# Reading a nanobody interface with a CdiI domain, swap by swap

The target is a CdiI C-terminal domain-containing protein from Enterobacterales, and the sequence used here may be a single domain of it. The binding site lies mostly on β-strands, with some adjoining loops, and it mixes acidic side chains with hydrophobic and aromatic ones.

Target sequence: MDNLLLSWSTLQNGGSEKYPSWERVNNLLHSLKINSGCVTIDYLDNEGYLLSELQVRMDNGIYLVTMLDENDEIFTFWDPTQSNDKIDILGDYWPARQLTKDFDFVVKVFKEFFDTGNVSKELLN

The binder is a nanobody (VHH) of 115 residues, with three variable loops, CDR1 to CDR3, mounted on a framework.

Starting sequence: QLQLVESGGGLVQAGGSMRLSCAASRNVRSHTVGWHRQAPGKQRELVAKIKRRKPYYADSVKGRFTISRDNTKNTVYLQMNSLKVEDTAVYYCAALDPFPGILYWGQGTQVTVSS

Here is the predicted structure of the unmutated complex.
């Protein structure tokens, strides 16, 4: 059993949960469709230190998906056909080309990370 | 917003020891967390930082200071041994969120080392 930590925060509530089921993660992702906030999965080593982290932040139907890998490299969604105009996500500004409205993409990325602790470069780069 | 609260400062005699604590308001496992200090009339300088389990120390404190973290308490510690008058400063906790690179600061705690 991989040592995973699920964390979430919205304007109304927040929490964390060790060893989450995928069903639990998926339920929180679905609640994020209508509640601005953040959902995070941390892969931890046996001593509780971070190996890798996947996070999604949602604001106004727009998703920012980020991964920090075990080499401290950062990956995001990237669509070079979108503008570099900045959009406010939970109080921080991000280029539109790093953002997506595609919830099914977010779920796919989270499932891959949940299962393996990583995400292919075809999905985040 | 991430909040950082320092504690543990005060007055100590040269040669003594002191432990500073930095409590974070939420999970900082992905952050680089560290300590800076500012003595009167001087620029703020990095003292120590820790990313995951890997520490870094300024040369002036290497061998005397130890940084550590307790991820279950979202707390980072600075153990200061063999204190010198030159260590007198306000000590600030700082946490760097790697994404998007936002640096958060605490309010600081005074450390005064008397001869």
């Amino acid at each position: 059993m991989d040592n995973l930590l699920l964390s979430w925060s919205t304007l109304q509530n927040g929490g964390s949960e060790k060893y989450p089921s995928w069903e639990r993660v998926n339920n929180l992702l679905h609640s994020l469709k209508i509640n601005s906030g953040c959902v995070t999965i941390d892969y931890l080593d046996n001593e509780g230190y971070l190996l890798s982290e996947l996070q999604v932040r949602m604001d106004n139907g727009i998703y920012l998906v980020t991964m920090l890998d075990e080499n401290d490299e950062i990956f995001t969604f990237w669509d070079p056909t979108q503008s570099n105009d900045k959009i406010d996500i939970l109080g921080d500004y991000w280029p539109a080309r790093q953002l997506t409205k595609d919830f099914d993409f977010v779920v796919k990325v989270f499932k891959e990370f949940f299962d393996t602790g990583n995400v292919s470069k075809e999905l985040l780069n | 917003q991430l909040q950082l609260v320092e504690s543990g400062g005060g007055l100590v005699q040269a040669g003594g020891s002191m432990r500073l604590s930095c409590a974070a308001s939420r999970n900082v496992r992905s952050h680089t967390v560290g300590w800076h200090r500012q003595a009167p009339g001087k620029q703020r300088e990095l003292v120590a930082k820790i990313k995951r389990r890997k520490p870094y120390y300024a040369d002036s404190v290497k061998g005397r200071f130890t940084i550590s973290r307790d991820n279950t308490k979202n707390t980072v510690y600075l153990q200061m041994n063999s204190l010198k008058v030159e260590d007198t400063a306000v000590y600030y906790c700082a946490a760097l969120d790697p994404f998007p690179g936002i640096l958060y600061w605490g309010q600081g705690t005074q450390v005064t080392v008397s001869s």

Residues are numbered sequentially along each chain, so the nanobody's numbers follow no antibody scheme. Every structure here is computed, and every effect on binding is a judgment drawn from a predicted interface, with nothing measured.

In the starting model, CDR1 lies by the target's Asp42 and Leu44, CDR2 brings positive charges to its Asp45, Glu47 and Asp72, and CDR3 covers a patch around its Ile74 and Trp94. Each candidate is made from the best design so far, the incumbent, and compared with it.

## The flanks of CDR2 and CDR1

The K54S variant is likely to bind the target less avidly than the starting design, which remains the incumbent. The binder's Lys54, in CDR2, has no lasting contact with the target, yet with serine there the complex cannot be modelled reliably. Losing a positive charge near an acidic surface might matter, but no direct contact explains the result.

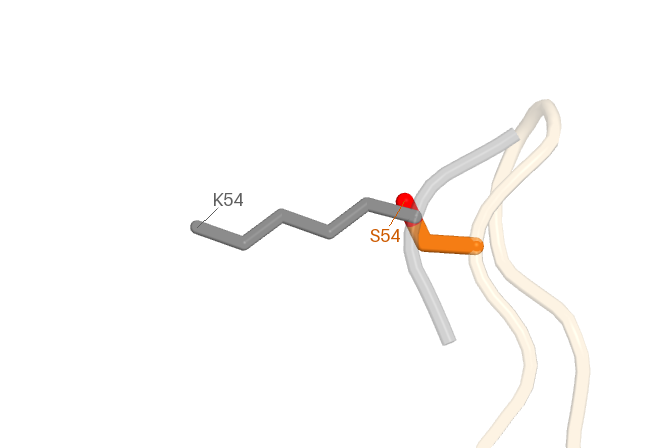
The K54S swap, with no target residue near enough to draw; in close-ups the old side chain is gray, the new one orange and target residues blue. Each close-up shows one of several predicted models, with close polar atoms joined by dashes; only those that persist from model to model count as bonds in the text.

It seems that the S30G variant also binds less strongly than the incumbent in the prediction, so it is dropped. The binder's Ser30, in CDR1, only grazes the target's Leu50, Glu53 and Leu68, and the glycine version has no dependable placement. Glycine removes the hydroxyl and frees the backbone, either of which could unsettle the loop.

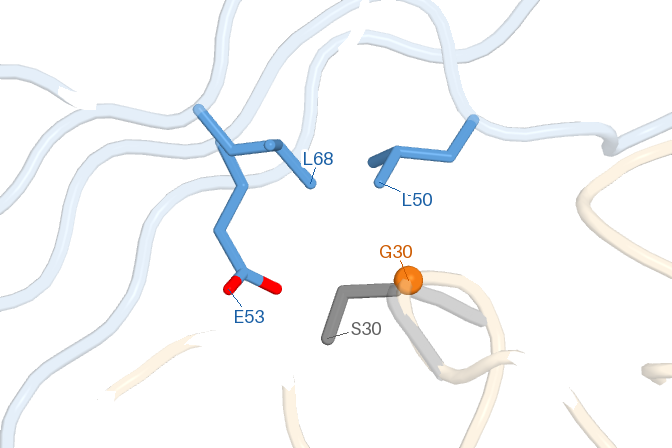
S30G, laid onto the earlier design's pose, with target residues Leu50, Glu53 and Leu68.

## CDR3 and the hydrophobic patch

If I had to sum up the prediction for F99Y in a word, it would be worse, and phenylalanine stays. The binder's Phe99 nestles among the target's Leu64, Thr66, Ile74, Thr76 and Trp94, while its backbone hydrogen-bonds to the target's Arg57. Tyrosine adds only a hydroxyl, but the docking becomes uncertain. A reasonable inference is that this largely nonpolar patch lacks the room or a partner for that group.

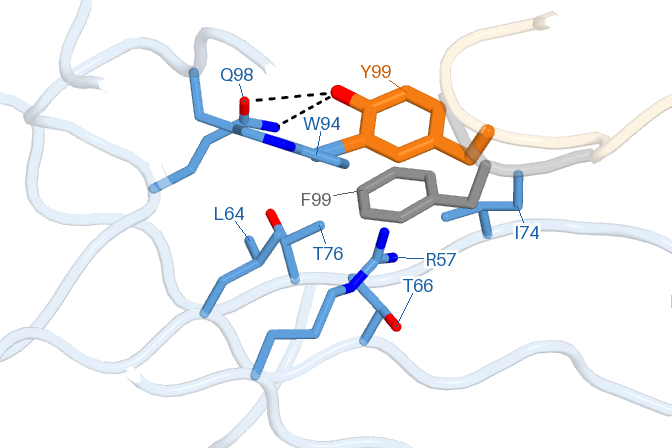
F99Y among target residues including Arg57, Leu64, Thr66, Ile74, Thr76 and Trp94.

## Around the margins of the loops

With Y56D, predicted binding improves greatly, and this candidate becomes the incumbent. Neither tyrosine nor aspartate at this CDR2 position keeps up any contact with the target, so the gain has no direct explanation at the interface. Trading a large aromatic ring for a short acid may alter how the loop sits, but that is a guess.

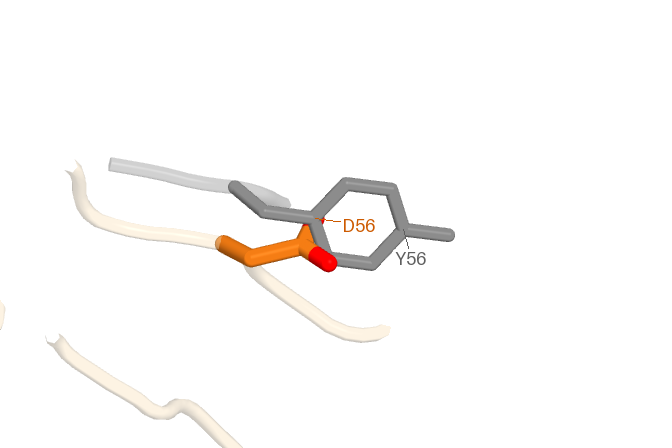
Y56D, with no target residue close enough to be drawn.

The binder is next changed by P98M, and what follows for predicted binding is severe impairment, so the swap is discarded. The binder's Pro98 just brushes the target's Leu68 and Ile74, and with methionine no trustworthy arrangement emerges. Such light contact suggests that proline's value lies in restricting the backbone, perhaps presenting its neighbor Phe99 to the target.

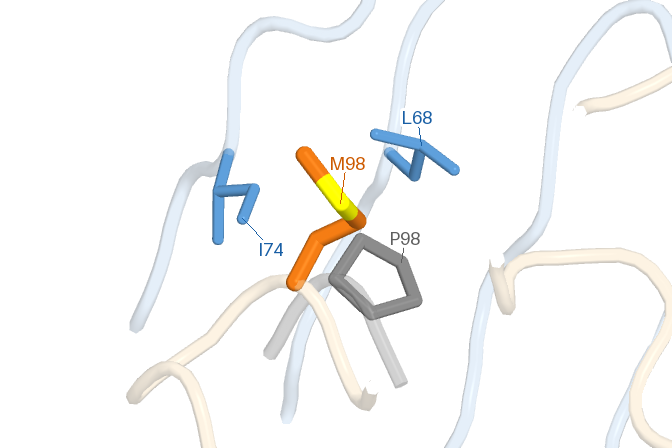
P98M beside target residues Leu68 and Ile74.

The S30V variant is likely to bind far less avidly than the incumbent and is set aside. In the incumbent, which now carries Y56D, the binder's Ser30 hydrogen-bonds to the target's Glu53. Valine cannot make that bond, adds branched bulk, and leaves the binder's position in doubt. Since glycine also loses, the position appears to favor a small side chain with a hydroxyl.

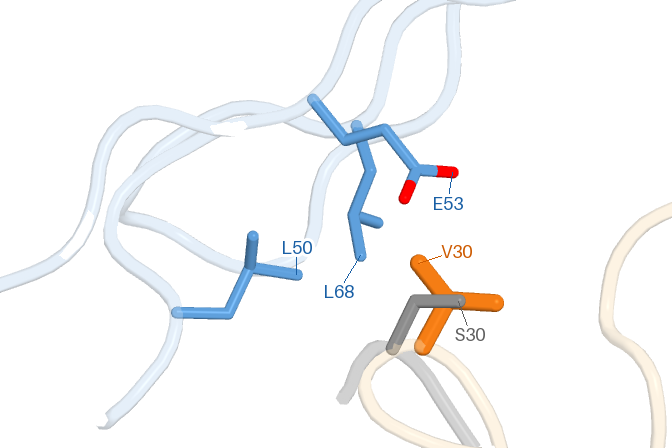
S30V with target residues Leu50, Glu53 and Leu68.

## The target's Asp72 and its surroundings

It seems from the modelling that the R52T variant binds much less strongly than the incumbent, which stands. The binder's Arg52, in CDR2, hydrogen-bonds to the target's backbone at Leu50, Leu51 and Asp69 and forms a salt bridge with its Asp72. The threonine version finds no convincing fit. Arginine carries a charged fan of hydrogen-bond donors on a long stalk, and short, neutral threonine presumably cannot replace it.

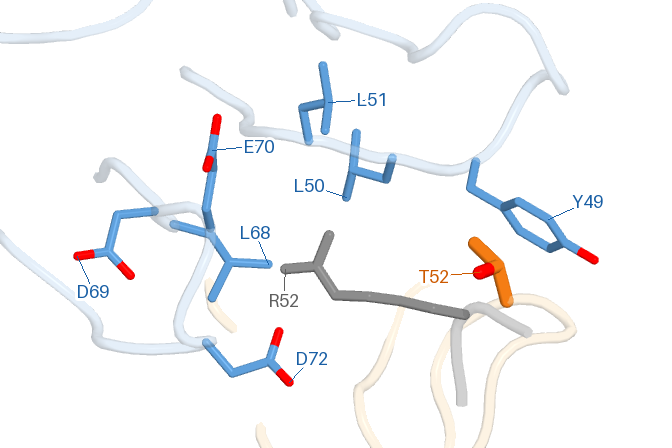
R52T with target residues including Leu50, Leu51, Asp69 and Asp72.

In a word, the forecast for K51L is worse, and lysine is retained. The binder's Lys51 lies against the target's Asp72 and pairs with its charge, whereas leucine holds no persistent contact. A hydrocarbon side chain has little to offer a carboxylate, so the lost polar interaction is the likely cost.

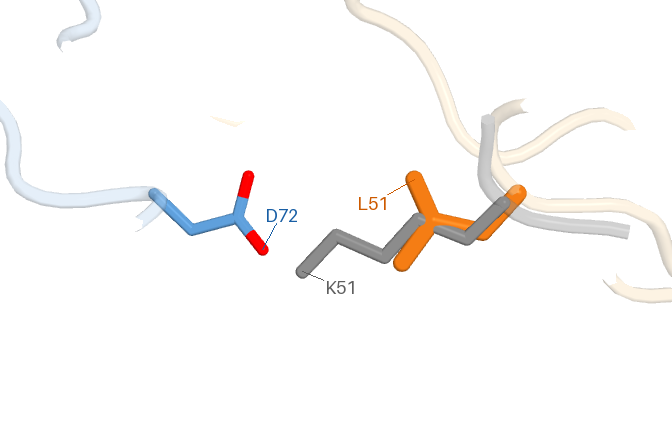
K51L next to the target's Asp72.

With P98L, predicted binding weakens sharply, and the incumbent is unchanged. Leucine might look a natural match for the target's Leu68 and Ile74, which the binder's Pro98 only skims, but the modelled complex becomes unreliable. Both hydrophobic replacements fare badly, which suggests that proline's ring shapes CDR3, or that a longer side chain does not fit.

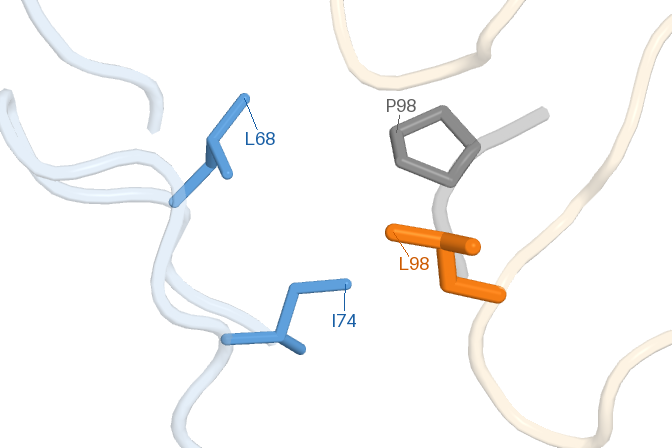
P98L beside target residues Leu68 and Ile74.

## CDR1 and CDR2 along the acidic face

The binder is changed by N27Y, and the expected result is impaired binding, so asparagine stays. The binder's Asn27, in CDR1, hydrogen-bonds to the target's Asp42, while tyrosine rests against the target's Ser7 instead. A ring lying on a small polar residue is apparently poor compensation for a hydrogen bond to a carboxylate.

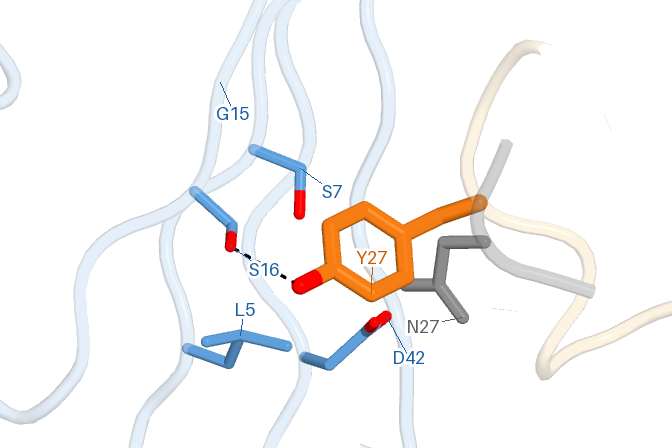
N27Y with target residues Leu5, Ser7, Gly15, Ser16 and Asp42.

The R52W variant is likely to bind far less avidly than the incumbent and goes no further. Tryptophan is large, but it is uncharged and poorly equipped to reproduce the bonds from the binder's Arg52 to the target's backbone and Asp72. As with threonine, no clear binding mode emerges. With small and large substitutes both losing, arginine's charge and donor geometry look more important than its bulk.

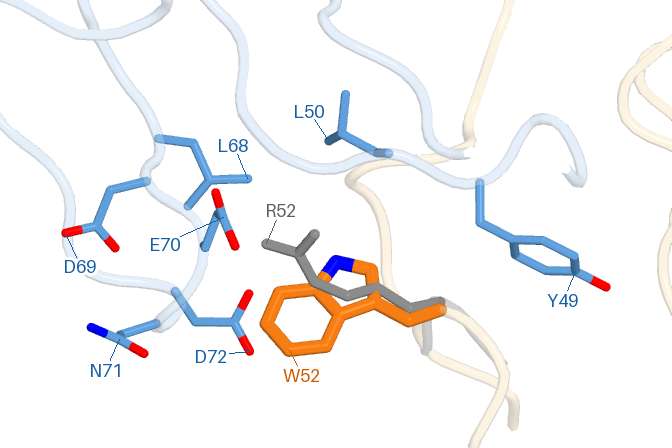
R52W, laid onto the earlier design's pose, with target residues including Tyr49, Leu50, Asp69 and Asp72.

It seems that the K51H variant binds about as strongly as the incumbent in the prediction, so lysine is kept. Histidine still lies against the target's Asp72, with a hydrogen bond replacing the salt bridge. Set beside the leucine result, this implies that binder position 51 needs a polar partner for that aspartate, though not necessarily a full positive charge.

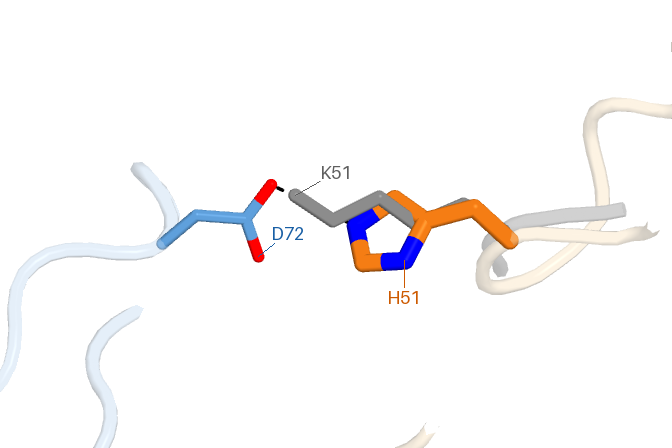
K51H next to the target's Asp72.

If I had to sum up the prediction for R29S in a word, it would be better, and the incumbent now carries R29S/Y56D. The binder's Arg29 leans on the target's Leu44 and hydrogen-bonds to the backbone of its Gly48. Serine instead hydrogen-bonds to the target's Asp42 and touches its Leu50.

Elsewhere, the binder's Asn27 gains a hydrogen bond to the target's Ser7, and the binder's Gln1 settles against the target's Gly91 and bonds to its backbone. The shorter side chain may let CDR1 and the nearby N-terminus sit more snugly.

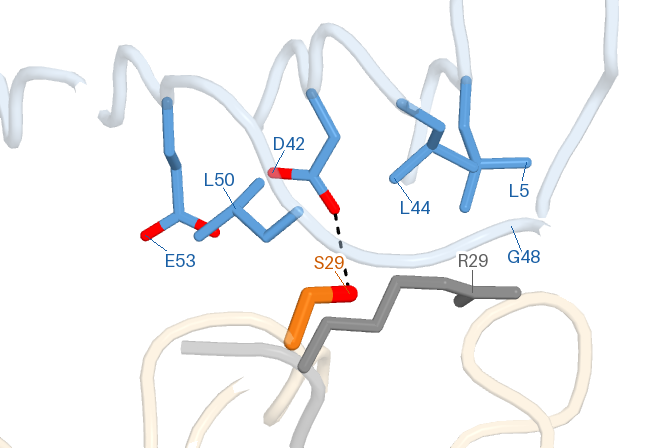
R29S with target residues Leu5, Asp42, Leu44, Gly48, Leu50 and Glu53.

With H31D, predicted binding weakens, and the swap is left behind. Neither the binder's His31 nor the aspartate replacing it engages the target consistently, so the contacts do not account for the loss. Extra negative charge near an acidic site is a possible cause, although Y56D shows that this is no general rule.

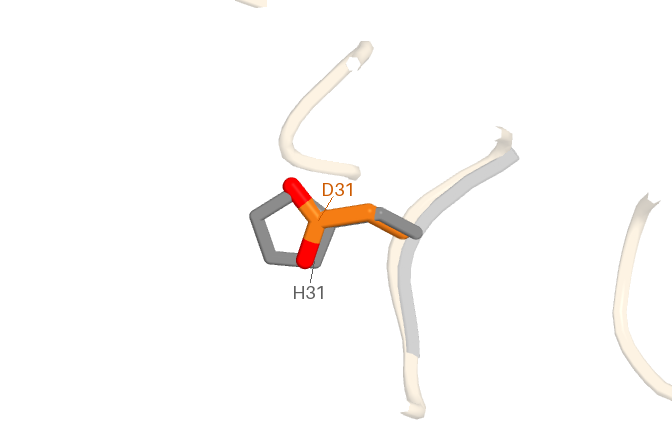
H31D, with no target residue close enough to be drawn.

## CDR3 near the target's Trp94, CDR1 near its Asp42

The binder is changed by P100N, and what follows is a large predicted enhancement of binding, making R29S/Y56D/P100N the incumbent. Proline and asparagine both rest on the target's Trp94, so the visible differences lie elsewhere. The binder's Phe99 gains contact with the target's Met67 and Leu68 while giving up its backbone hydrogen bond to the target's Arg57, and the binder's Gln1 gains a hydrogen bond to the target's Asp92.

Some packing is also lost, between binder Asn27 and target Ser7 and between binder Thr72 and target Leu5. One reading is that releasing proline's backbone constraint lets CDR3 seat Phe99 more favorably. Notice the contrast with the binder's Pro98: prolines in the same loop can respond very differently to replacement.

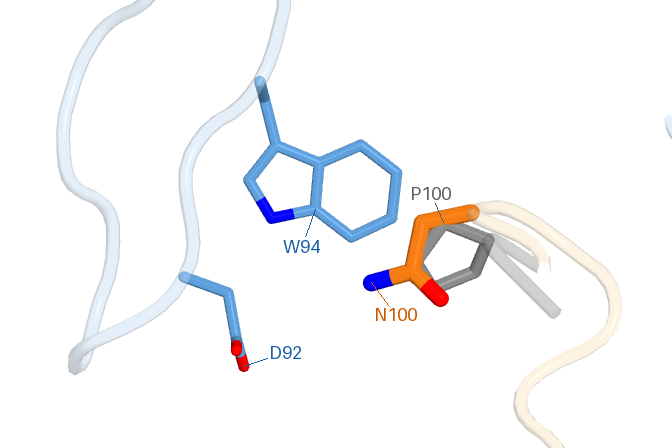
P100N with target residues Asp92 and Trp94.

The S29R variant is likely to bind far less avidly than the incumbent, so serine stays. The restored arginine gives up serine's bond to the target's Asp42 and its contact with the target's Leu50, and lies against the target's Leu5 instead of its original partners. The backbone of binder Ser25 gains a bond to target Ser9. The binder's Asn71 shifts its hydrogen bond along the target's backbone from Gly48 to Glu47, while resting against Gly48. These additions apparently fail to compensate, and the preference for serine now holds with either proline or asparagine at binder position 100.

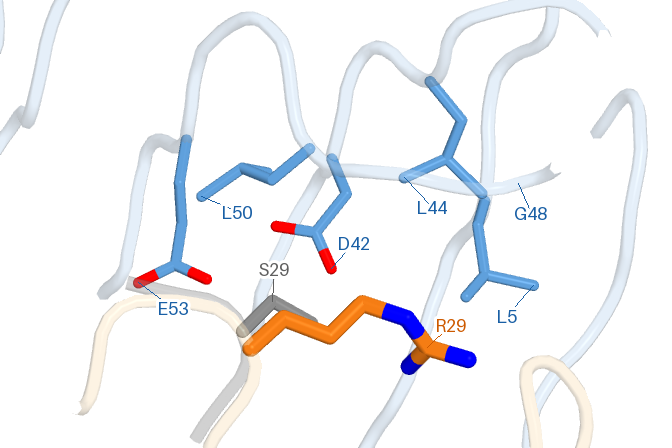
S29R with target residues Leu5, Asp42, Leu44, Gly48, Leu50 and Glu53.

It seems from the modelling that the N100M variant binds less strongly than the incumbent, and asparagine is retained. Methionine still touches the target's Trp94, and the binder's Thr72 even regains contact with the target's Leu5, so the contacts leave the loss unexplained. Proline, asparagine and methionine all reach that tryptophan, and asparagine's advantage may lie in its polarity or backbone preferences.

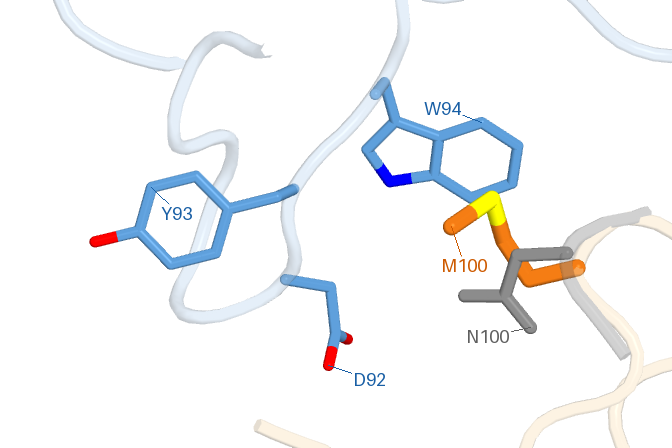
N100M with target residues Asp92, Tyr93 and Trp94.

## Around the target's Asp92 and Arg57

With I102K, predicted binding holds steady, and the swap is not adopted. The binder's Ile102, in CDR3, makes only glancing contact with the target's Asp92, whereas lysine forms a salt bridge with it. Pairing charges means shedding water and immobilizing a flexible side chain, and those costs may cancel the benefit here.

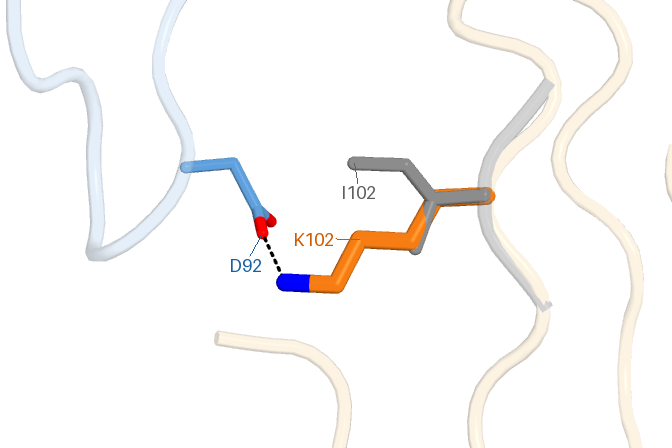
I102K next to the target's Asp92.

The binder is changed by R26D, with no net effect expected on binding, so the incumbent stands. The binder's Arg26, in CDR1, sits close to the like charge of the target's Arg57. Aspartate removes that pairing and hydrogen-bonds to the target's Ser9, but the binder's Gln1 loses its packing against the target's Gly91. The changes may offset each other, or the repulsion may be mild to begin with.

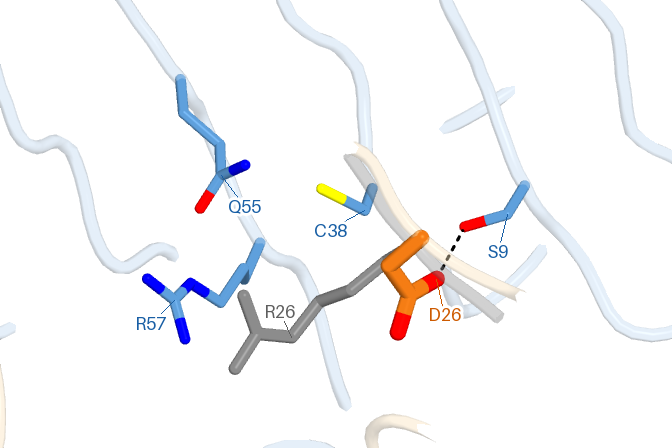
R26D with target residues Ser9, Cys38, Gln55 and Arg57.

## The interface as a whole

The best design is R29S/Y56D/P100N, which is predicted to bind far better than the starting nanobody and whose interface is modelled with confidence.

Final sequence: QLQLVESGGGLVQAGGSMRLSCAASRNVSSHTVGWHRQAPGKQRELVAKIKRRKPDYADSVKGRFTISRDNTKNTVYLQMNSLKVEDTAVYYCAALDPFNGILYWGQGTQVTVSS

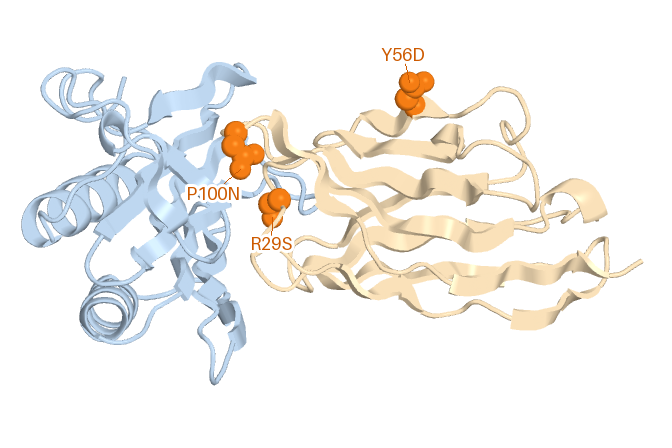
The whole final complex, with the target pale blue, the binder pale orange and the side chains that differ from the start shown as orange spheres.

In CDR2, the predictions favor partners for the target's acids. The binder's Arg52 ties the target's backbone to its Asp72, and neither threonine nor tryptophan can stand in. Binder position 51 accepts lysine or histidine against the same aspartate, but leucine is disfavored. The binder's Arg53 pairs with the target's Asp45 and Glu47, though no swap tests it. Aspartate is strongly preferred to tyrosine at binder position 56, and lysine is preferred to serine at 54, for reasons the contacts do not reveal.

In CDR1, the predictions favor compact hydrogen-bonding side chains: Asn27 and Ser29 facing the target's Asp42, and Ser30 facing its Glu53. They argue against tyrosine at 27, arginine at 29, glycine or valine at 30, and aspartate at 31.

In CDR3, they favor proline at 98, phenylalanine without an added hydroxyl at 99, and asparagine at 100, together laying the loop over the target's patch around Leu68, Ile74 and Trp94. Longer hydrophobic side chains on either side of the binder's Phe99 are best avoided, and matching charges at binder positions 26 and 102 brings no predicted gain.